Mutations in a nanobody designed against a Micromonospora CBM6 domain-containing protein

Target, a CBM6 domain-containing protein from Micromonospora: MVTSYEAESAANGLDNIRIFTCSGCSGQQKVGNIGRGMGTLRFNGVTARTGGSATVTIAYVNGESPRVGQVSVNGGPAITLTFPGTGGWSSVGTMVVTVALRPGPNTLTMFNPYSAAPDFDKITVSVR

Starting nanobody, numbered sequentially: EVQLVESGGGLVQAGGSLRLSCVASGITLSDYYMAWYRQPPGNERDWVATIYKSFTNYADSVKGRFTVSRDNAKNTLYLQMNSLEPEDTATYYCWDPLRGIWGQGTLVTVSS

Modelled complex:
């Protein structure tokens, strides 16, 4: 089962973020201003029928040197990812991470208490 | 299930101090990302402070006057508010952004 979740969806927890126009992004929007302990992006309702290992493809934008993002599943311990530059603030790259999901709805939260995280376009979740 | 319960609000004169508490259950505060927000009467909730492990950050309007801290043994988050101004009057909430859980709030009224 493969499902995509837009970062700017009203179903998400959008705390101290900004929505930017992004010509290369899905829906031509992205979520930014994440990091430094302020902006956070929480994908809600990430659904897995039976749970288990899931492959998450993160569509992100980073127009400069590599940035760090933290990913928490269901409020659990952070997974630290380094997001290379994508070549521009409207150029989308991808990052793949494997997570464990519970049966039913899950949350995935993008944050960085220390520095700026990249901007986010969407996630695509594949559950076997 | 995570529950957050704030306390310590009340009426205080300008220039005074209060310490707010947020008791958490269902999580261990030592490792989690927590925040304080406030909602002035008739306004939206405003970010006040964030804590993650030992890192803290503050809104410009409260820097130098407010300090967030935690006591791991009591699973409690604190907001020490000094040099209070009437503009600090608000309902104060603790917030778990990773799980999307708000506390019920505690009212702080600062009189001139």
């Amino acid at each position: 089962m493969v499902t995509s979740y837009e970062a700017e969806s009203a179903a998400n927890g959008l705390d101290n973020i900004r929505i930017f126009t992004c010509s290369g992004c899905s829906g031509q929007q992205k979520v930014g201003n994440i990091g430094r302990g302020m902006g956070t992006l929480r994908f809600n309702g990430v659904t897995a029928r039976t749970g288990g290992s899931a492959t998450v493809t993160i569509a992100y934008v980073n127009g400069e040197s590599p940035r760090v993002g933290q990913v928490s599943v269901n409020g659990g311990p952070a997974i630290t990812l380094t997001f290379p530059g994508t070549g521009g603030w409207s150029s989308v790259g991808t990052m793949v991470v494997t997570v464990a999901l519970r049966p039913g709805p899950n949350t995935l939260t993008m944050f960085n208490p220390y520095s700026a995280a990249p901007d986010f376009d969407k996630i695509t979740v594949s559950v076997r | 299930e995570v529950q957050l319960v704030e306390s310590g609000g009340g009426l205080v004169q300008a220039g005074g101090s209060l310490r707010l508490s947020c008791v958490a259950s269902g999580i261990t505060l030592s490792d989690y990302y927590m925040a304080w927000y406030r909602q002035p009467p008739g306004n939206e909730r405003d970010w006040v402070a964030t804590i993650y492990k030992s890192f803290t950050n503050y809104a410009d309007s409260v820097k130098g006057r407010f300090t967030v801290s935690r006591d791991n043994a009591k699973n409690t988050l604190y907001l020490q508010m000094n040099s209070l101004e009437p503009e600090d009057t608000a309902t104060y909430y603790c917030w778990d952004p990773l799980r999307g859980i708000w506390g019920q709030g505690t009212l702080v009224t600062v009189s001139s």

All structures and binding outcomes described here were predicted by computation, and none was measured.

Trial 1. In Y33N+P97D+G100W, the nanobody lost Tyr33, which lay against target Gly37, Thr40 and Phe111; Pro97, whose backbone hydrogen-bonded to target Arg42; and Gly100, which grazed that arginine. Predicted binding was much weaker than for the starting design. No reliable pose emerged, and the loss could not be assigned to one mutation.

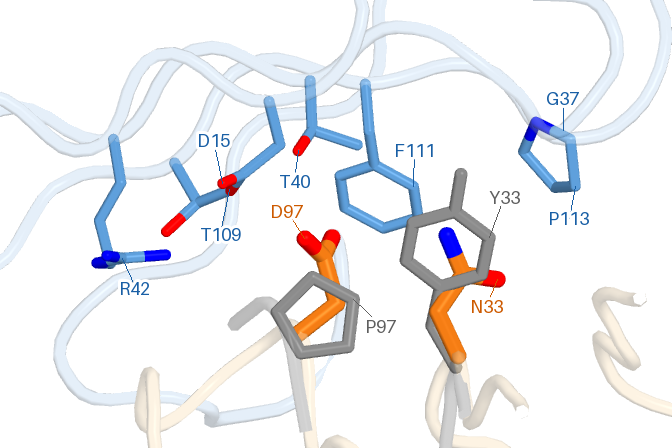
Y33N and P97D overlaid on the earlier pose near target Thr40, Arg42 and Phe111, with old side chains gray, new ones orange and target residues blue. Only one of the repeated predictions is pictured each time, with dashes for its possible hydrogen bonds; the text follows the consensus of the predictions, so the two can differ.

Trial 2. L98D replaced a CDR3 leucine that contacted target Ser72, Gly75, Thr109 and Phe111. The modelled interaction became much weaker, with no dependable placement of the nanobody. A carboxylate was probably costly to bury against this partly nonpolar patch.

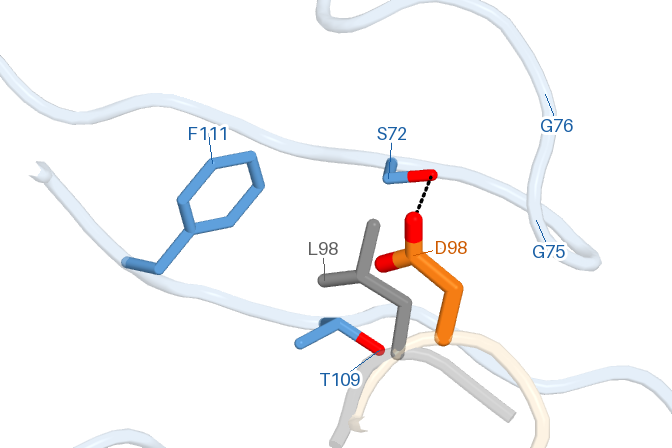
L98D beside target Ser72, Gly75, Thr109 and Phe111.

Trial 3. F55L changed a CDR2 phenylalanine that rested on target Tyr114. Predicted binding was essentially unchanged, and the starting design was retained. Leu55 touched target Pro113 and Tyr114, while binder Asn57 gained a hydrogen bond to the Pro113 backbone. An aliphatic side chain apparently served as well as a ring here.

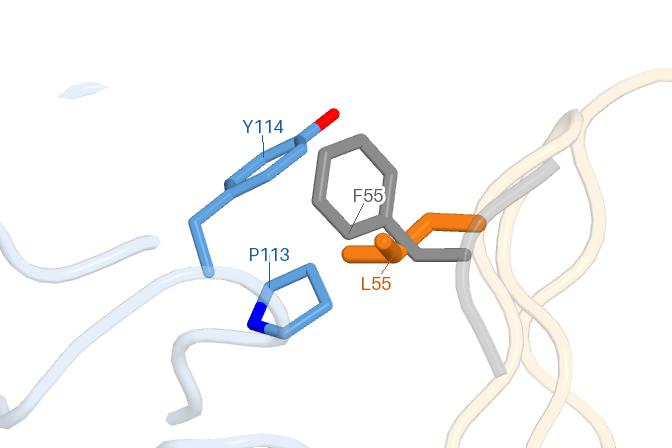
F55L beside target Pro113 and Tyr114.

Trial 4. Y32M+Y52N+N57F altered binder Tyr32, at the fringe of target Gly75; Tyr52, which lay on target Pro113 and Tyr114; and Asn57, hydrogen-bonded to the backbone of target Arg36. The variant was predicted to bind far more weakly, and its pose was uncertain. Loss of the CDR2 contacts was a plausible cause, although no mutation was isolated.

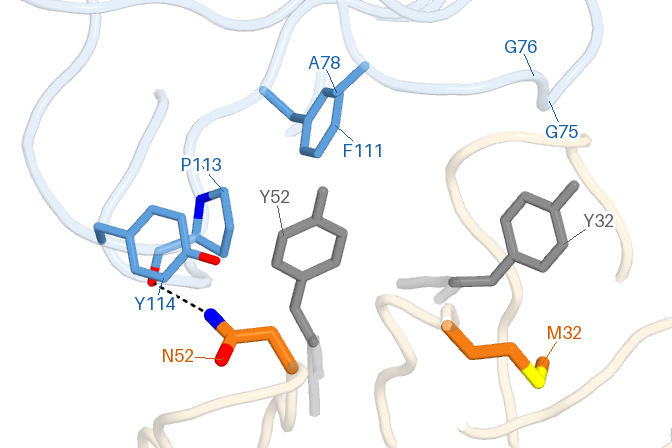
Y52N and Y32M with target Gly75, Phe111, Pro113 and Tyr114.

Trial 5. D31N+F55V+P97R involved binder Asp31, which had no stable contact; Phe55, on target Tyr114; and Pro97, backbone-bonded to target Arg42. Predicted binding was stronger, and this became the best design so far. Arg97 kept the backbone bond and added a salt bridge to target Asp15 and hydrogen bonds to the backbones of target Gly37 and Met38. Val55 touched target Pro113 and Tyr114, while Asn31 stayed unengaged. Binder Tyr33 gained a hydrogen bond to target Thr40, and binder Tyr37 switched its bond from target Asn16 to Asp15. The arginine's reach and complementary charge offered a likely explanation, but it was not tested alone.

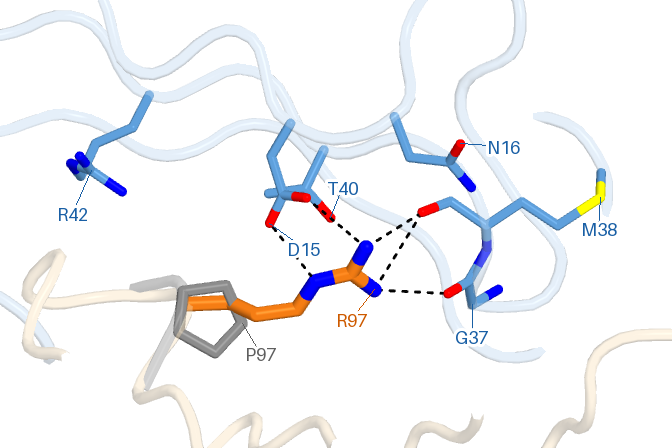
P97R among target Asp15, Gly37, Met38 and Arg42.

Trial 6. Y33F+T50S+R97F changed binder Tyr33, hydrogen-bonded to target Thr40; Thr50, bonded to the backbone of target Gly37; and Arg97, paired with target Asp15. The set was predicted to impair binding severely and gave no trustworthy complex. Removing the tyrosine hydroxyl and the arginine's charged group together may have dismantled the polar network.

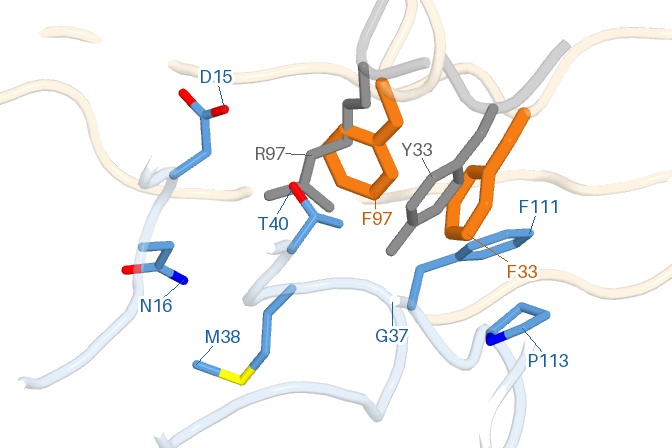
R97F and Y33F near target Asp15, Gly37, Thr40 and Phe111.

Trial 7. Y33E replaced the CDR1 tyrosine that hydrogen-bonded to target Thr40 and lay against Thr40 and Phe111. Predicted binding was far weaker, leaving the new contacts undefined. Glutamate presumably could not reproduce the ring's packing and brought charge near a hydrophobic side chain.

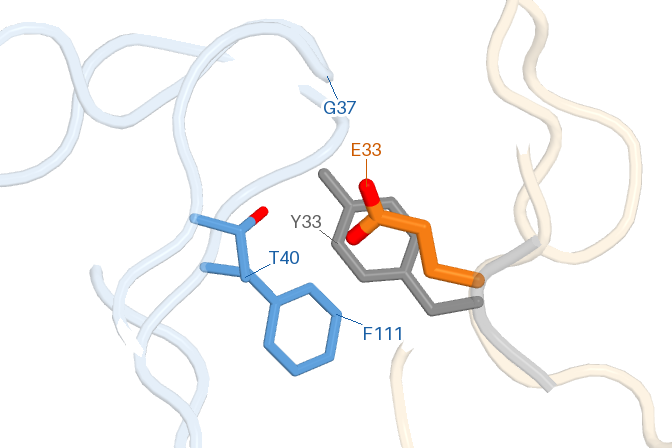
Y33E overlaid on the earlier pose, with target Gly37, Thr40 and Phe111.

Trial 8. L98H put histidine in place of the binder leucine covering target Ser72, Gly75, Thr109 and Phe111. The modelled interaction weakened sharply, and no clear binding mode remained. As with aspartate, a polar group seemed poorly suited to this patch.

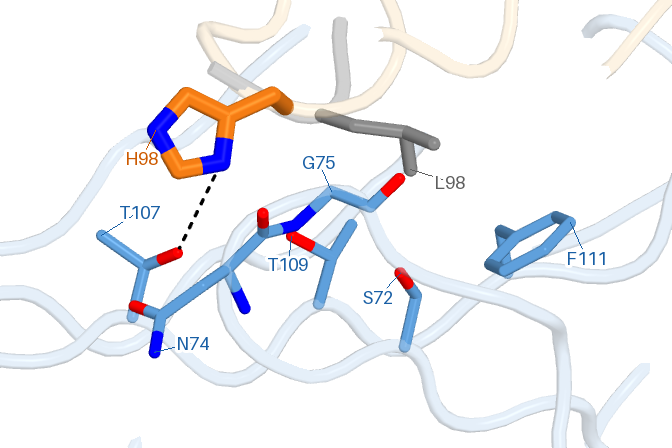
L98H near target Ser72, Gly75, Thr109 and Phe111.

Trial 9. W95D exchanged a CDR3 tryptophan that hydrogen-bonded to target Asp15. Predicted binding stayed about the same, and the mutation was not kept. Asp95 sat close to the like-charged Asp15, against which binder Tyr37 now packed. The contacts did not explain why the expected repulsion was tolerated.

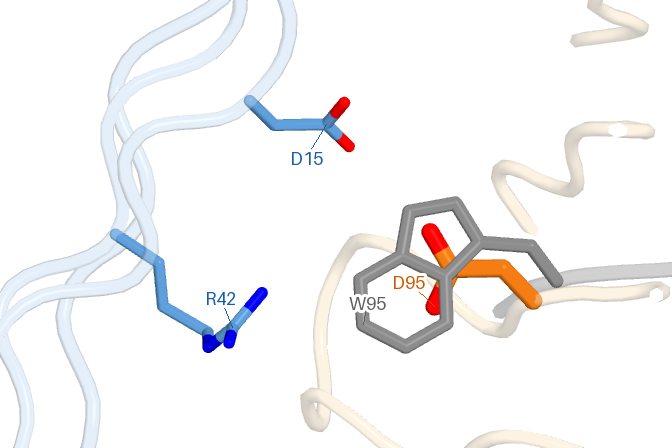
W95D with target Asp15 and Arg42.

Trial 10. G100Q added a side chain to a CDR3 glycine that only brushed target Arg42. The variant was predicted to bind much more weakly and could not be placed reliably. So slight a contact did not account for this; the loop may need glycine's small size or backbone freedom.

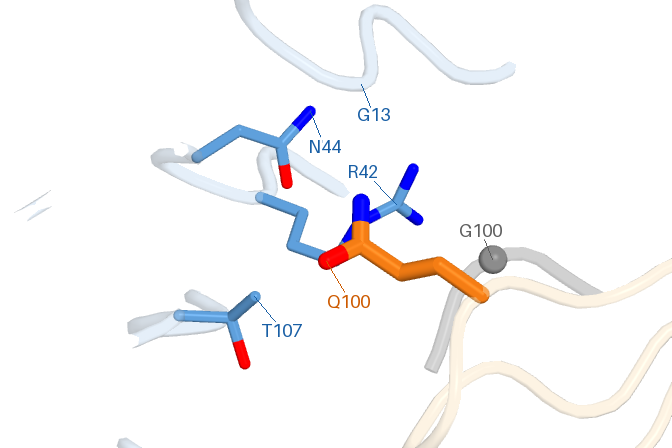
G100Q overlaid on the earlier pose, with target Gly13, Arg42, Asn44 and Thr107.

Trial 11. L98F enlarged the binder residue lying on target Ser72, Gly75, Thr109 and Phe111. The modelled interaction got stronger, and the mutation was carried forward. Phe98 touched the same residues, although the backbone hydrogen bond from Leu98 to Thr109 was gone. A broader nonpolar surface probably covered the patch more fully.

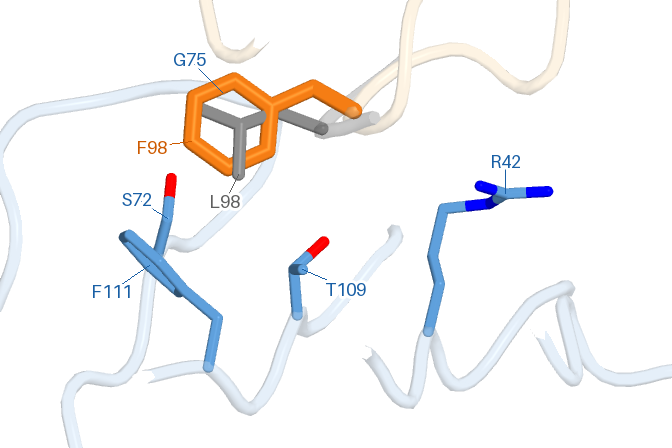
L98F beside target Ser72, Gly75, Thr109 and Phe111.

Trial 12. S54D altered a CDR2 serine with no persistent target contact. There was no appreciable change in predicted binding, so the best design so far stood. Asp54 also stayed clear of the target, presumably leaving its charge in solvent.

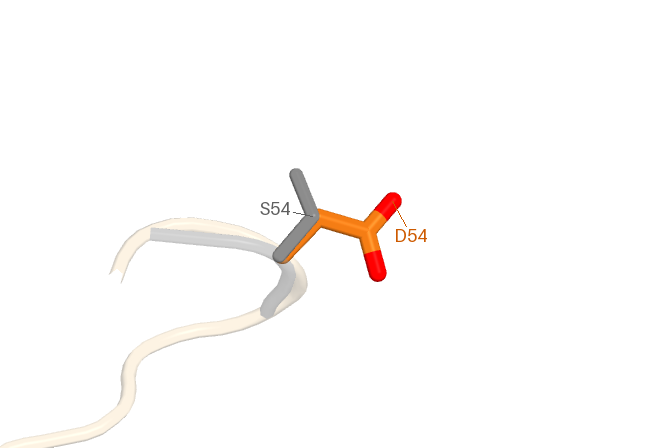
S54D, with no target residue near enough to draw.

Trial 13. Y33P+Y52H+F98V replaced three binder aromatics around target Phe111, which also touched target Thr40, Pro113 and the Thr109 patch, respectively. Predicted binding became far weaker, with no settled pose. Lost packing, or distortion of CDR1 by proline, could have contributed, but the effects were not separable.

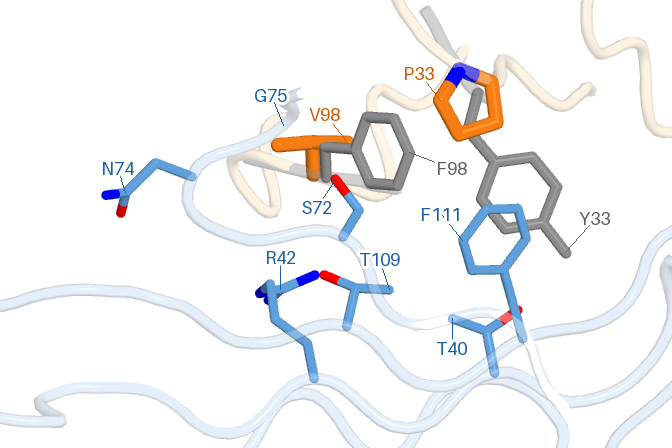
F98V and Y33P overlaid on the earlier pose, with target Thr40, Ser72, Thr109 and Phe111.

Trial 14. R99L changed a CDR3 arginine that by now made only marginal contact with target Arg42. The mutation was predicted to impair binding greatly, and the complex was poorly defined. The earlier contacts gave no explanation, though an effect on loop conformation was possible.

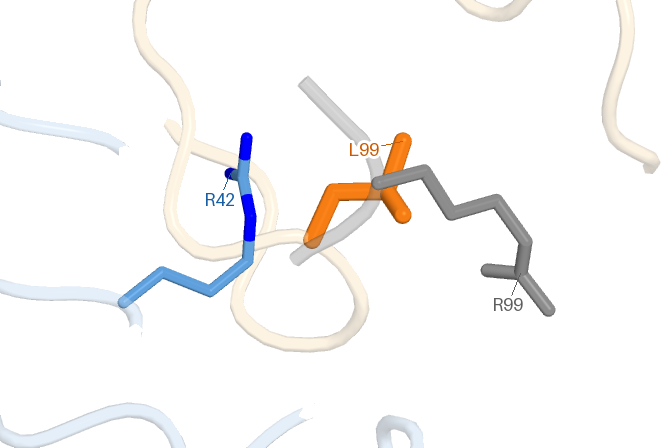
R99L near target Arg42.

Trial 15. Y52N+N57S+F98Y altered binder Tyr52, on target Phe111 and Pro113; Asn57, on target Arg36 and Gly37 and bonded to the Pro113 backbone; and Phe98, on the target's Thr109 patch. The modelled interaction was much weaker and its geometry uncertain. Smaller CDR2 side chains may have lost packing, or the added hydroxyl at position 98 may have fitted poorly.

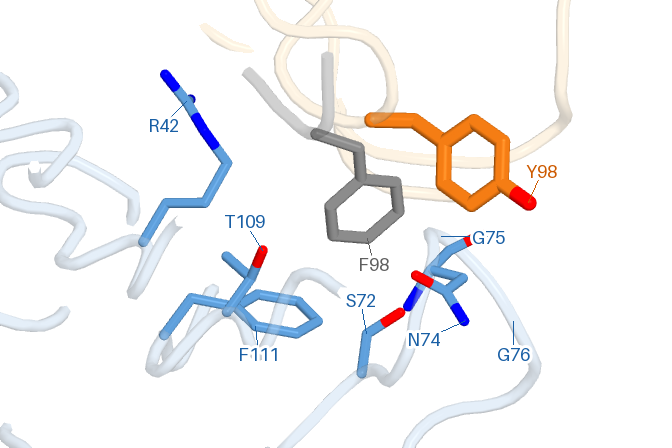
F98Y overlaid on the earlier pose, with target Ser72, Gly75, Thr109 and Phe111.

Trial 16. Y32S shortened a CDR1 residue that had no lasting contact with the target. The variant was predicted to bind more tightly and became the best design so far. Ser32 made no stable contact either, so the gain may have been indirect, perhaps through the positioning of neighbouring binder Tyr33.

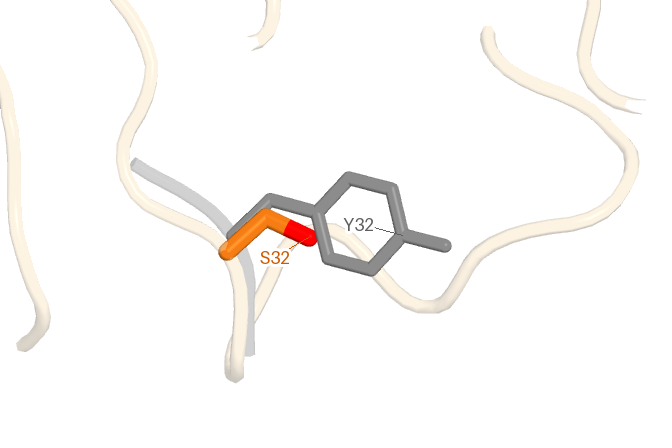
Y32S, with no target residue near enough to draw.

Trial 17. Y52W+N57G+R97F replaced binder Tyr52, against target Phe111 and Pro113; Asn57, against target Arg36, Gly37 and Pro113; and Arg97, bonded to target Asp15, Gly37, Met38, Thr40 and Arg42. Predicted binding was much weaker, and no credible pose was obtained. R97F was shared with trial 6, consistent with a need for the arginine, although neither trial isolated it.

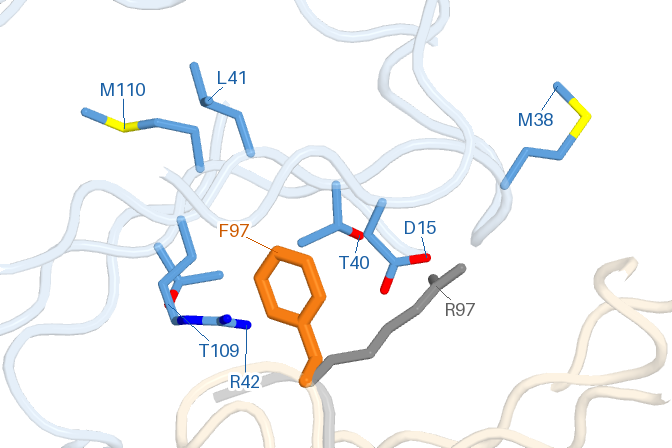
R97F overlaid on the earlier pose, with target Asp15, Met38, Thr40 and Arg42.

Trial 18. N31T+N57Y+W95N changed binder Asn31, which skimmed target Gly75; Asn57, which contacted target Arg36, Gly37 and Pro113; and Trp95, which lay against and hydrogen-bonded to target Asp15. The modelled interaction got weaker, and the set was discarded. Tyr57 bonded to the backbones of target Pro113 and Tyr114, but Asn95 scarcely reached Asp15 and Thr31 had no stable partner. Binder Trp47, Val55 and Arg97 lost packing against target Gly37, Pro113 and Asp15, respectively. These scattered losses probably outweighed the tyrosine's added contacts.

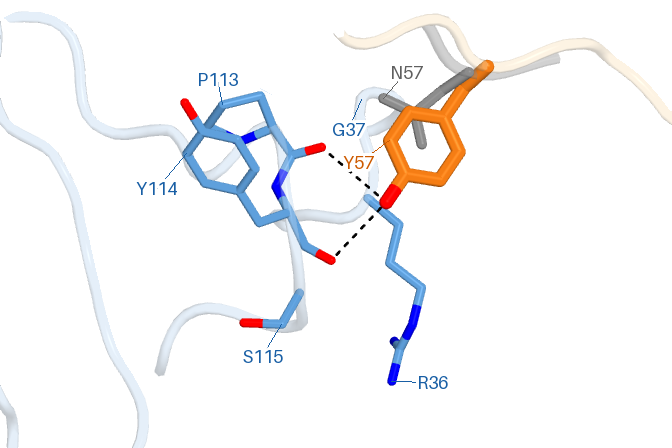
N57Y among target Arg36, Gly37, Pro113 and Tyr114.

The best design overall came from trial 16 and carried D31N+Y32S+F55V+P97R+L98F. Its interface was modelled with confidence, and its predicted binding was far stronger than that of the starting nanobody.

Final sequence: EVQLVESGGGLVQAGGSLRLSCVASGITLSNSYMAWYRQPPGNERDWVATIYKSVTNYADSVKGRFTVSRDNAKNTLYLQMNSLEPEDTATYYCWDRFRGIWGQGTLVTVSS

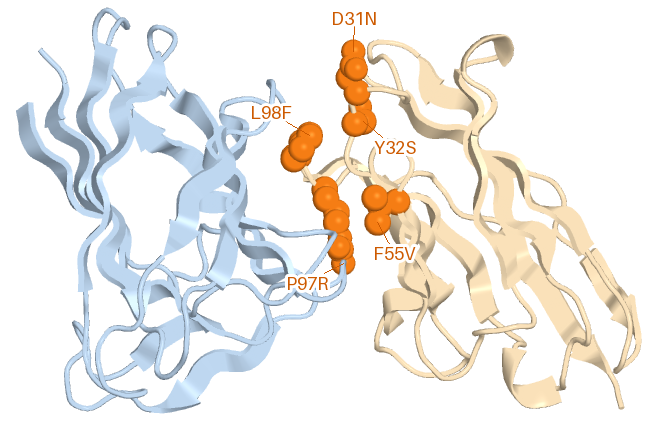
The final complex, with the target pale blue, the binder pale orange and side chains that differ from the start as orange spheres.

The predictions favored aromatic packing around target Phe111, supplied by binder Tyr33, Tyr52 and Phe98. Position 98 preferred a large nonpolar side chain, while Tyr33 also offered a hydrogen bond to target Thr40. They also favored designs with a long, positive side chain at position 97, where arginine linked target Asp15 to the Gly37 and Met38 backbones, although positions 52 and 97 were changed only in combination with others. Binder Tyr37 hydrogen-bonded to Asp15, and binder Trp47, Thr50 and Asn57 held the target loop around Gly37. Position 55 accepted smaller hydrophobic residues, positions 54 and 95 tolerated aspartate, and serine outperformed tyrosine at 32. The changes to avoid, by these predictions, were charged or polar residues at 98, glutamate at 33, leucine at 99 and glutamine at 100, even though the last two positions made little direct contact.